# Designing a nanobody against a (2Fe-2S)-binding protein

Our target is a (2Fe-2S)-binding protein from Pseudomonadota.

Target sequence: MPLLIFRDHQGNQYDVEANCGDSVMNAAVLAGIDGILAECGGSLSCATCHAHVQPERFNELPEASSHEQAMLEGAVEPSQTSRLTCQIEVTDAMEGMIFTLPPSQY

Starting nanobody, numbered sequentially along the chain: EVQLVESGGGLVQPGGSLRLSCAASGRTDSIYSMGWYRQAPGKGRELVAGIKLIGDGTGYADSVKGRFTISRDNAKNTLYLQMNSLRPEDTAVYYCAFATATRSGNRIHIKFYWGQGTLVTVSS

Folding the sequences together gives this model.
């Protein structure tokens, strides 16, 4: 099980032992991390599972679809490293990957 | 370590009801979040319902609100899911999951424990 790292805007760090095959969003929601809301359950009809992927490892992930890219334009504080975590499947290669949460999802 | 065993799955007609149970054993002292997830054939695993131990908060997926009820029995370390008004699209393997947290300064280590799953089939 890869260890995923979530950092919130308050300085807390969550070291989450995630399951391969789940989405990054599901790991964060089960972990009770308040910075990811997932209002649409990962259906790409909202942007409330937004996080910033660490820049050094961003290109390890499959490219965001055009639909995900369009939804990210409505996210809070979008950046070049923004992803919707419902669209990222957990893999062993992601060990130690860092996801930084925006200050809010609205 | 925490061990989880689900039970209560089965075949039921649309409109019927089932009650799932998840018995937890082992070291349960750091559990702070519990939930039911499901996985239909060819689909990813999705959250169905969750419960927080602090604040007694519950949450439900939109697809099950008003039909499913999550509850727990602290004395027996058992999590329940009451499923009413079942529909064919509720057919899935249902998993219970518990999250434990340990804090060291500003770092929180989260570990998940999963059951083996129990099959629910809703079919006429």
């Amino acid at each position: 099980m890869p260890l995923l790292i979530f950092r919130d805007h308050q300085g807390n760090q969550y070291d989450v032992e995630a399951n391969c095959g789940d989405s990054v969003m599901n790991a964060a929601v089960l972990a009770g991390i308040d910075g990811i809301l997932a209002e649409c359950g990962g259906s790409l009809s909202c942007a409330t599972c937004h996080a910033h992927v660490q820049p050094e490892r961003f290109n390890e992930l499959p490219e965001a679809s055009s639909h995900e890219q369009a939804m990210l334009e409505g996210a809070v504080e979008p950046s070049q490293t923004s992803r919707l975590t419902c669209q990222i499947e957990v893999t062993d290669a992601m060990e130690g990957m860092i996801f930084t949460l925006p200050p809010s999802q609205y | 370590e925490v061990q989880l065993v689900e039970s209560g799955g089965g075949l039921v007609q649309p409109g019927g009801s089932l009650r799932l149970s998840c018995a937890a054993s082992g070291r349960t002292d750091s559990i702070y979040s519990m939930g039911w997830y499901r996985q239909a054939p060819g689909k990813g695993r999705e959250l169905v319902a969750g419960i927080k131990l602090i604040g007694d908060g519950t949450g439900y997926a939109d697809s099950v609100k008003g039909r499913f009820t999550i509850s727990r029995d602290n004395a027996k370390n058992t999590l329940y899911l009451q499923m009413n008004s079942l529909r064919p699209e509720d057919t899935a393997v249902y998993y219970c999951a518990f999250a434990t947290a340990t804090r060291s300064g500003n770092r929180i280590h989260i570990k998940f424990y999963w059951g083996q799953g129990t099959l629910v089939t809703v079919s006429s």

Every structure and outcome here is computed, and none has been checked by experiment.

## CDR3 at the target's V16 and A31

We begin with I110Y. The binder's I110 pairs its backbone with the target's D15 and E17, and rests its side chain on V16 and A31. The mutation is likely a large setback. No reliable pose emerges, perhaps because the ring cannot fit there.

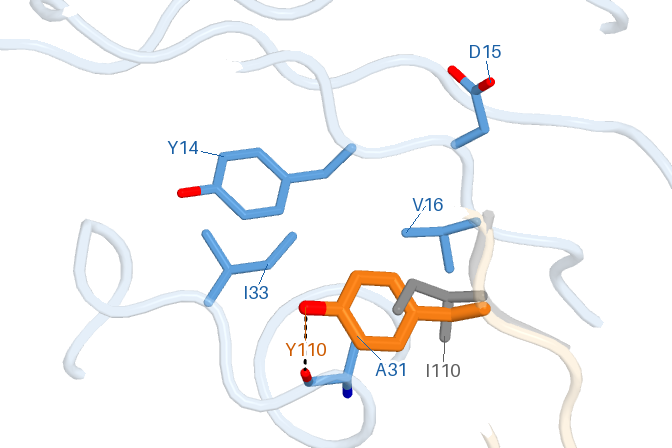
I110Y near the target's V16 and A31, with the old side chain gray, the new one orange and target residues blue. Here and below, any dashes link polar atoms that lie close in one sampled model; only those that persist from model to model count as bonds in the text.

Next comes F112W, replacing a ring that touches the target's V16, E17, A27, L30 and A31. Relative to the incumbent, our best design so far, it seems to strongly disfavor complex formation. The pose is again uncertain, and excess bulk is a plausible cause.

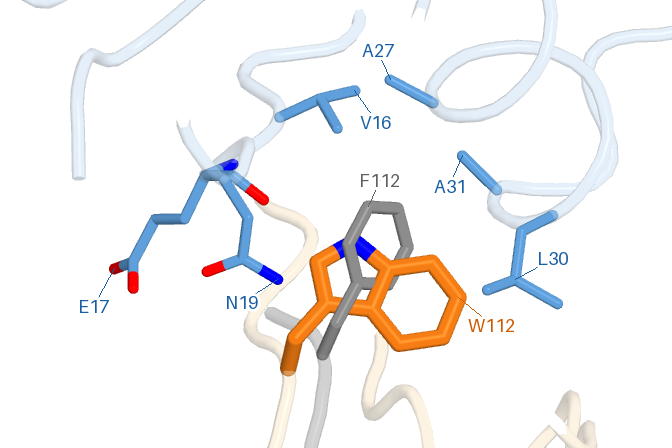
F112W beside the target's V16, A27, L30 and A31.

What about shrinking that same ring, with F112V? Predicted binding stays put. Valine keeps only the target's L30, and the binder's W114 loses its hydrogen bond to the target's N19. The ring's broad contact appears dispensable.

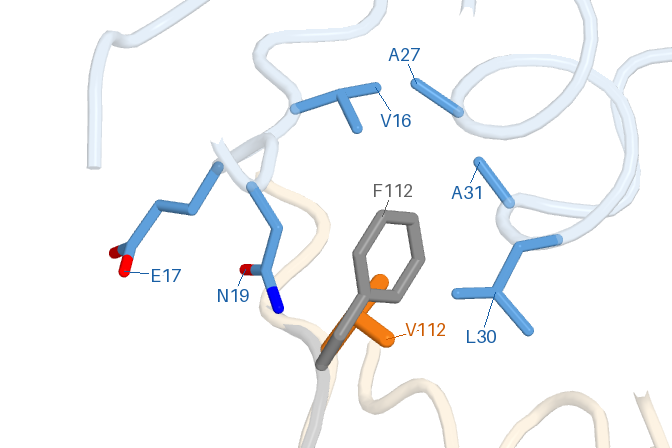
F112V with the target's V16, N19 and L30.

I110V trims one carbon from the side chain lying on the target's V16 and A31. Its predicted effect on binding is an improvement, so this mutant becomes the incumbent. Valine retains both contacts and the backbone pairing, and may simply sit more easily in a tight space.

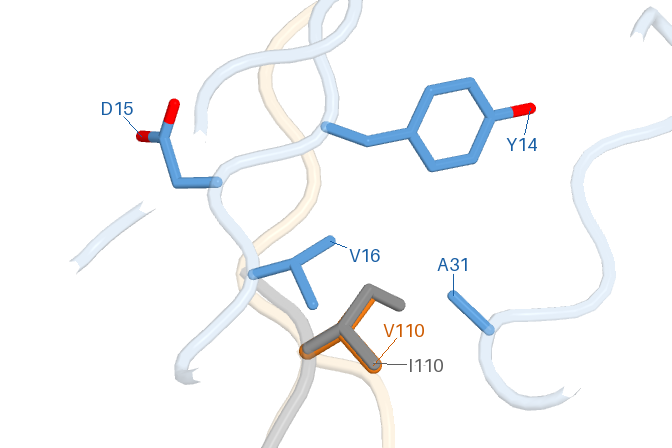
I110V against the target's V16 and A31.

## CDR3 along the target's strand

Now take I108T. The isoleucine touches the target's N12 and Y14 and pairs its backbone with Q13 and D15. The predicted effect is null, and we leave it aside. Threonine keeps the pairing and the Y14 contact, which may be what matters, while the binder's K65, N106 and R107 gain contacts.

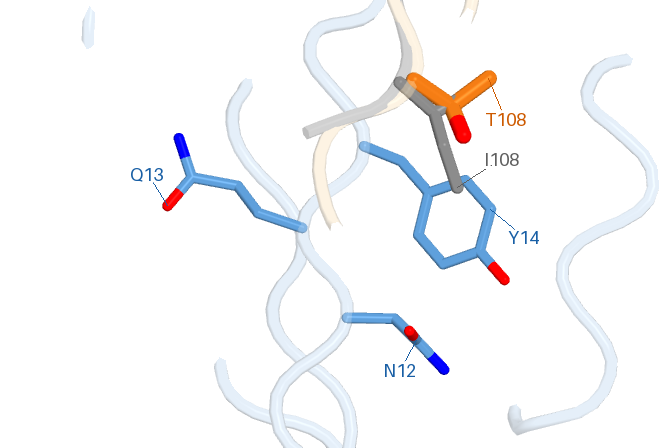
I108T alongside the target's N12, Q13 and Y14.

K111N replaces a lysine lying against the target's E17. With it included, the binder is expected to fall far short of the incumbent. Asparagine hardly reaches E17, so lost length or lost positive charge could be responsible.

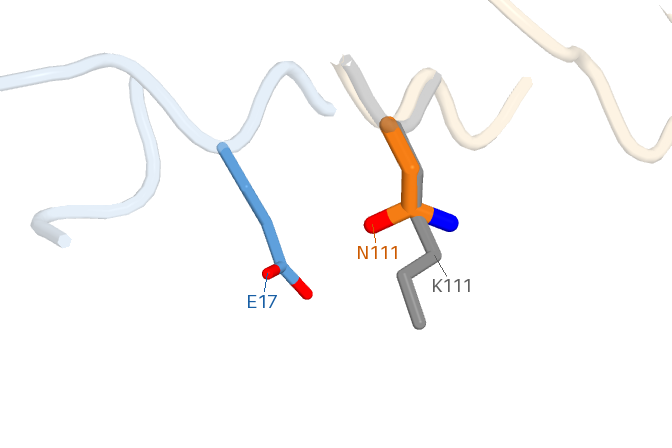
K111N opposite the target's E17.

The next mutant combines H109P and F112P. In the incumbent, the histidine touches the target's D15, and the phenylalanine touches V16, A27, L30 and A31. The pair is likely an improvement, and we carry both forward. P109 only grazes D15, P112 rests on E17, and the binder's R103 gains a hydrogen bond to the target's N12. Prolines may stiffen the loop usefully, though we cannot credit either alone.

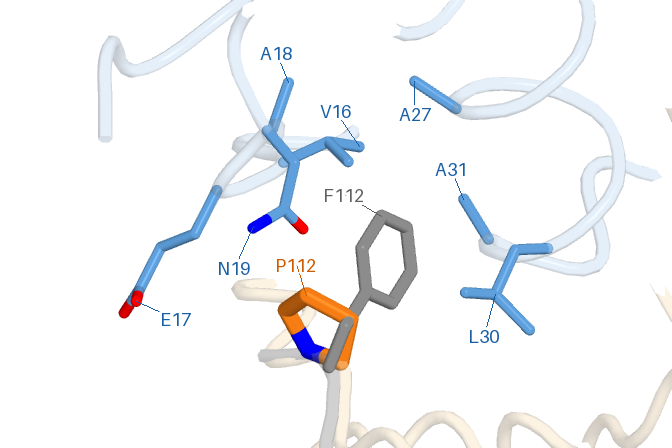
F112P with the target's V16, E17, L30 and A31.

## The helix at L30 and the neighboring strand

A97M enlarges an alanine that sits on the target's L30. Relative to the incumbent, it seems to strongly disfavor association. Methionine still touches L30, and the binder's P112 now does too, but its W114 loses the hydrogen bond to the target's N19. I suspect crowding.

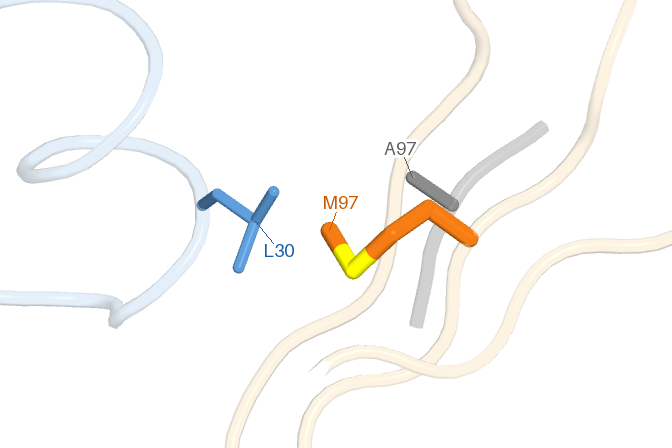
A97M next to the target's L30.

Now consider T58A, F98I and I108N together. T58 and F98 merely brush the target's L37 and L30, respectively, while I108 lies on N12 and Y14. Make all three, and predicted binding drops sharply. N108 keeps the backbone pairing and adds a hydrogen bond to the target's Q13 backbone, but the binder's Y37 and W114 lose theirs to N26 and N19. The cost could come from any of the mutations.

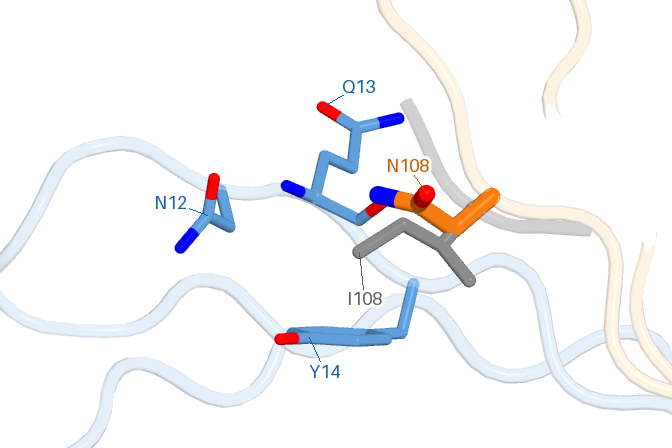
I108N near the target's N12, Q13 and Y14.

N106Q, R107K and I108K change three consecutive residues. N106 and I108 pair with the target's backbone at Q13 and D15, and R107 forms a salt bridge with D15. The computed effect on binding is a large reduction. All three replacements barely reach the target, suggesting that this stretch has peeled away.

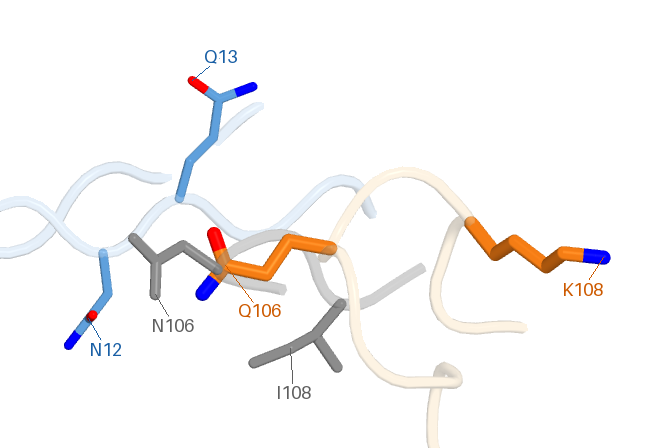
I108K and N106Q near the target's N12 and Q13, with the old binder overlaid on the new pose.

## CDR1 and CDR3 around A31 and E17

Here we pair I31T with K111R. The binder's I31 has no stable target contact, and K111 lies against the target's E17. The predicted effect is unfavorable. Yet arginine adds a salt bridge to E17, and T31 stays clear of the target, so the contacts don't explain the decline.

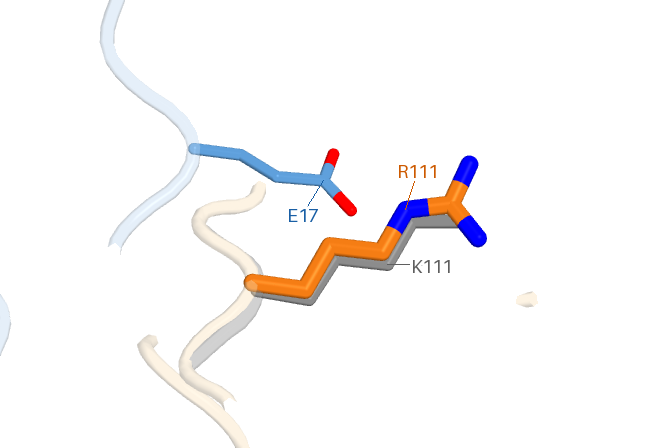
K111R facing the target's E17.

Next are Y32I and P109M. The tyrosine touches the target's A31 and G32 and hydrogen-bonds to the A31 backbone, while the proline grazes D15. This mutant is expected to track the incumbent closely, and we don't keep it. I32 retains only its packing on A31, M109 settles on D15, and the binder's Y37 and R103 lose hydrogen bonds. Gains and losses may cancel.

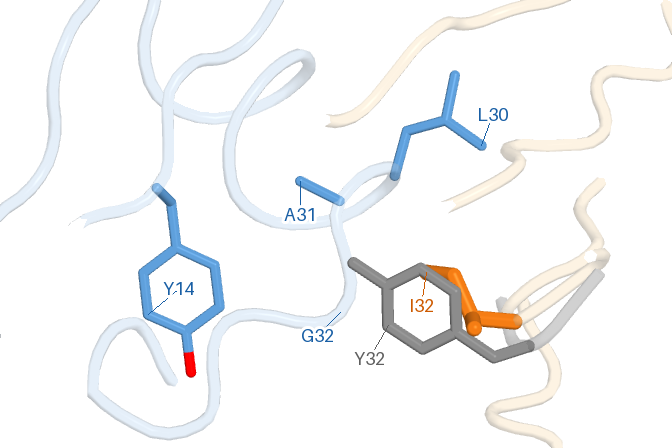
Y32I beside the target's A31 and G32.

Now combine Y32I, L53V and K111R. Again the tyrosine starts on the target's A31 and G32 and the lysine on E17, while L53 has no lasting target contact. The combination is likely an improvement, and it becomes the incumbent. I32 touches A31, V53 stays off the target, and R111 forms a salt bridge with E17. That bridge may help, but it also appeared in the weaker mutant with I31T, so the credit belongs to the set.

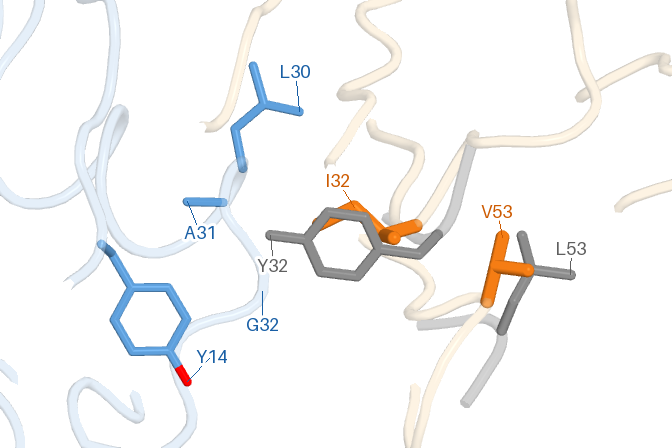
Y32I and L53V, with the target's L30, A31 and G32.

## The helix end and the paired strand

S33R and V110Q replace a serine hydrogen-bonded to the backbone of the target's L30 and the valine on V16 and A31. Relative to the incumbent, they seem to strongly disfavor the complex. No dependable pose appears. Both side chains grow, and glutamine brings polarity to a greasy patch, so either could be disruptive.

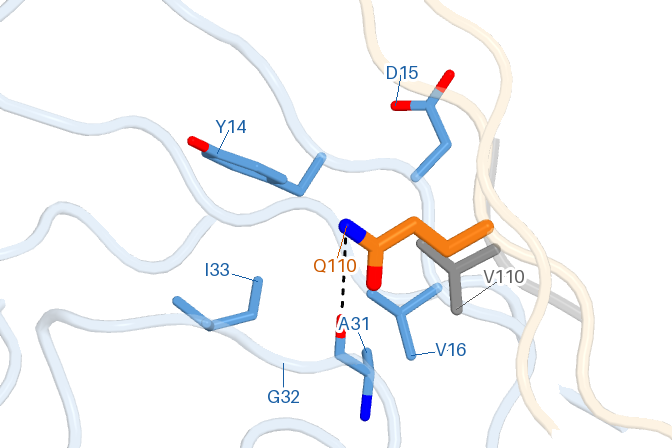
V110Q near the target's V16 and A31.

S33G, K52R and V110F change those same two positions, plus a lysine that touches the target's G32 and forms a salt bridge with D34. With these mutations, predicted binding falls steeply, and the pose is unresolved. A ring at binder position 110 recalls the earlier tyrosine, although the other two changes may contribute.

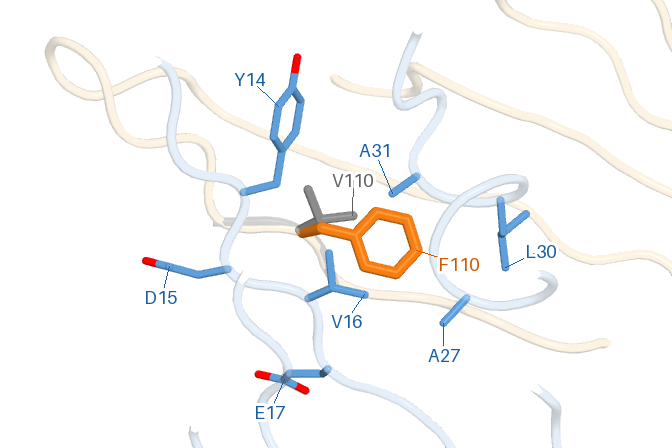
V110F with the target's V16, A27, L30 and A31.

Then we have F98W, I108T and V110T. F98 skims the target's L30, while I108 and V110 pair with its strand and cover Y14, V16 and A31. The modelled effect on binding is a large reduction. W98 still skims L30, T110 keeps its pairing but loses V16, and T108 no longer holds the target. I108T was tolerated alone in an earlier design, so its companions or the changed surroundings may be responsible.

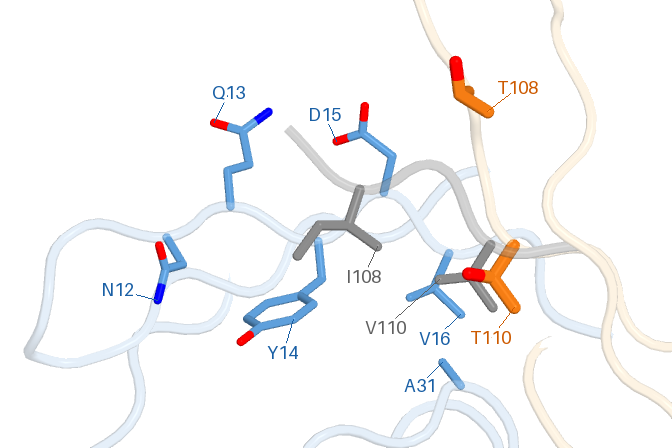
V110T and I108T along the target's Q13, Y14, D15 and V16.

## CDR3 at E17 and N12

R111H replaces the arginine that lies against the target's E17 and forms a salt bridge with it. The predicted effect is null, so arginine stays. Histidine keeps the packing and offers a hydrogen bond, suggesting that close polar contact can stand in for a full charge.

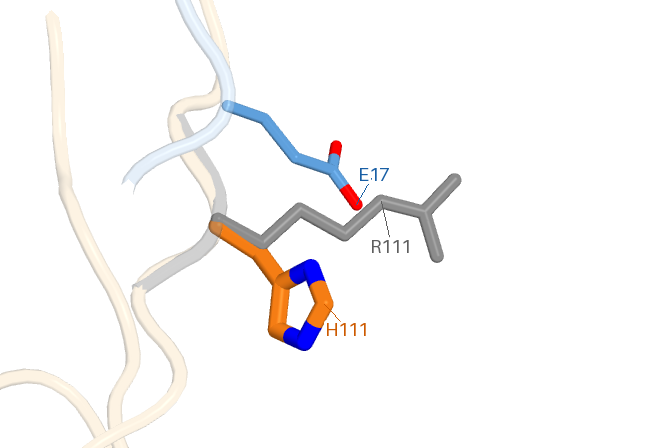
R111H beside the target's E17.

R103H and R111P replace two arginines, one hydrogen-bonded to the target's N12 and the other bridging to E17. With both included, the binder is expected to underperform the incumbent badly. No trustworthy pose results. Proline cannot hydrogen-bond to E17 through its side chain and may distort the adjacent pairing, but we cannot separate its effect from the histidine's.

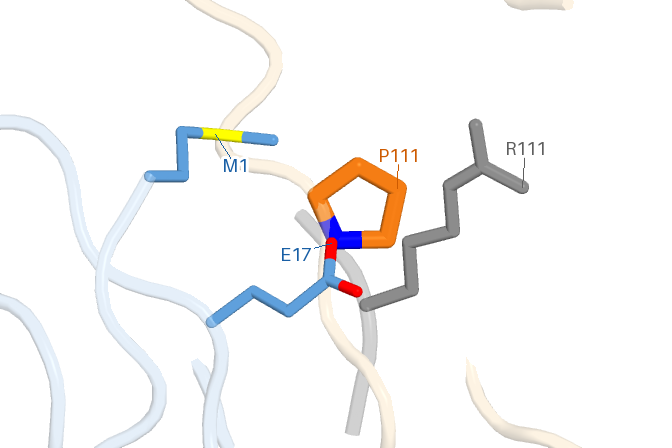
R111P near the target's M1 and E17.

## What this target wants

The best design carries Y32I, L53V, H109P, I110V, K111R and F112P. It is predicted to bind far better than the start, with a confidently modelled interface.

Final sequence: EVQLVESGGGLVQPGGSLRLSCAASGRTDSIISMGWYRQAPGKGRELVAGIKVIGDGTGYADSVKGRFTISRDNAKNTLYLQMNSLRPEDTAVYYCAFATATRSGNRIPVRPYWGQGTLVTVSS

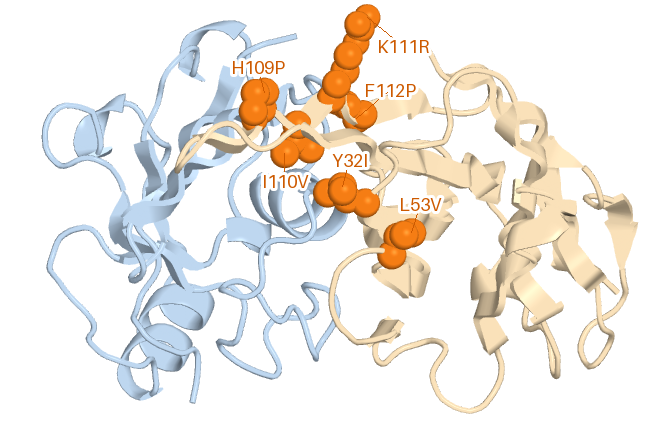
The final complex, with the target pale blue, the binder pale orange and the mutated side chains as orange spheres.

The predictions favor a CDR3 that extends the target's sheet, with binder residues 106, 108 and 110 pairing along the target's Q13, D15 and E17. Position 110 prefers a compact hydrophobic side chain, with valine ahead of isoleucine. Every mutant with an aromatic or polar residue there fares much worse. Position 111 suits arginine, histidine or lysine reaching the target's E17, and disfavors asparagine. Prolines at 109 and 112 work as a pair, and 112 accepts valine but not tryptophan.

Around that strand, the models favor keeping the binder's A97 small against the target's L30, which Y37, A99 and W114 also cover. The final design retains the binder's S33 hydrogen bond to the L30 backbone and salt bridges from R45, K52 and R107 to the target's D22, D34 and D15, though none is tested alone. Above all, the predictions favor preserving the backbone pairing and avoiding added bulk against the target's V16, L30 and A31.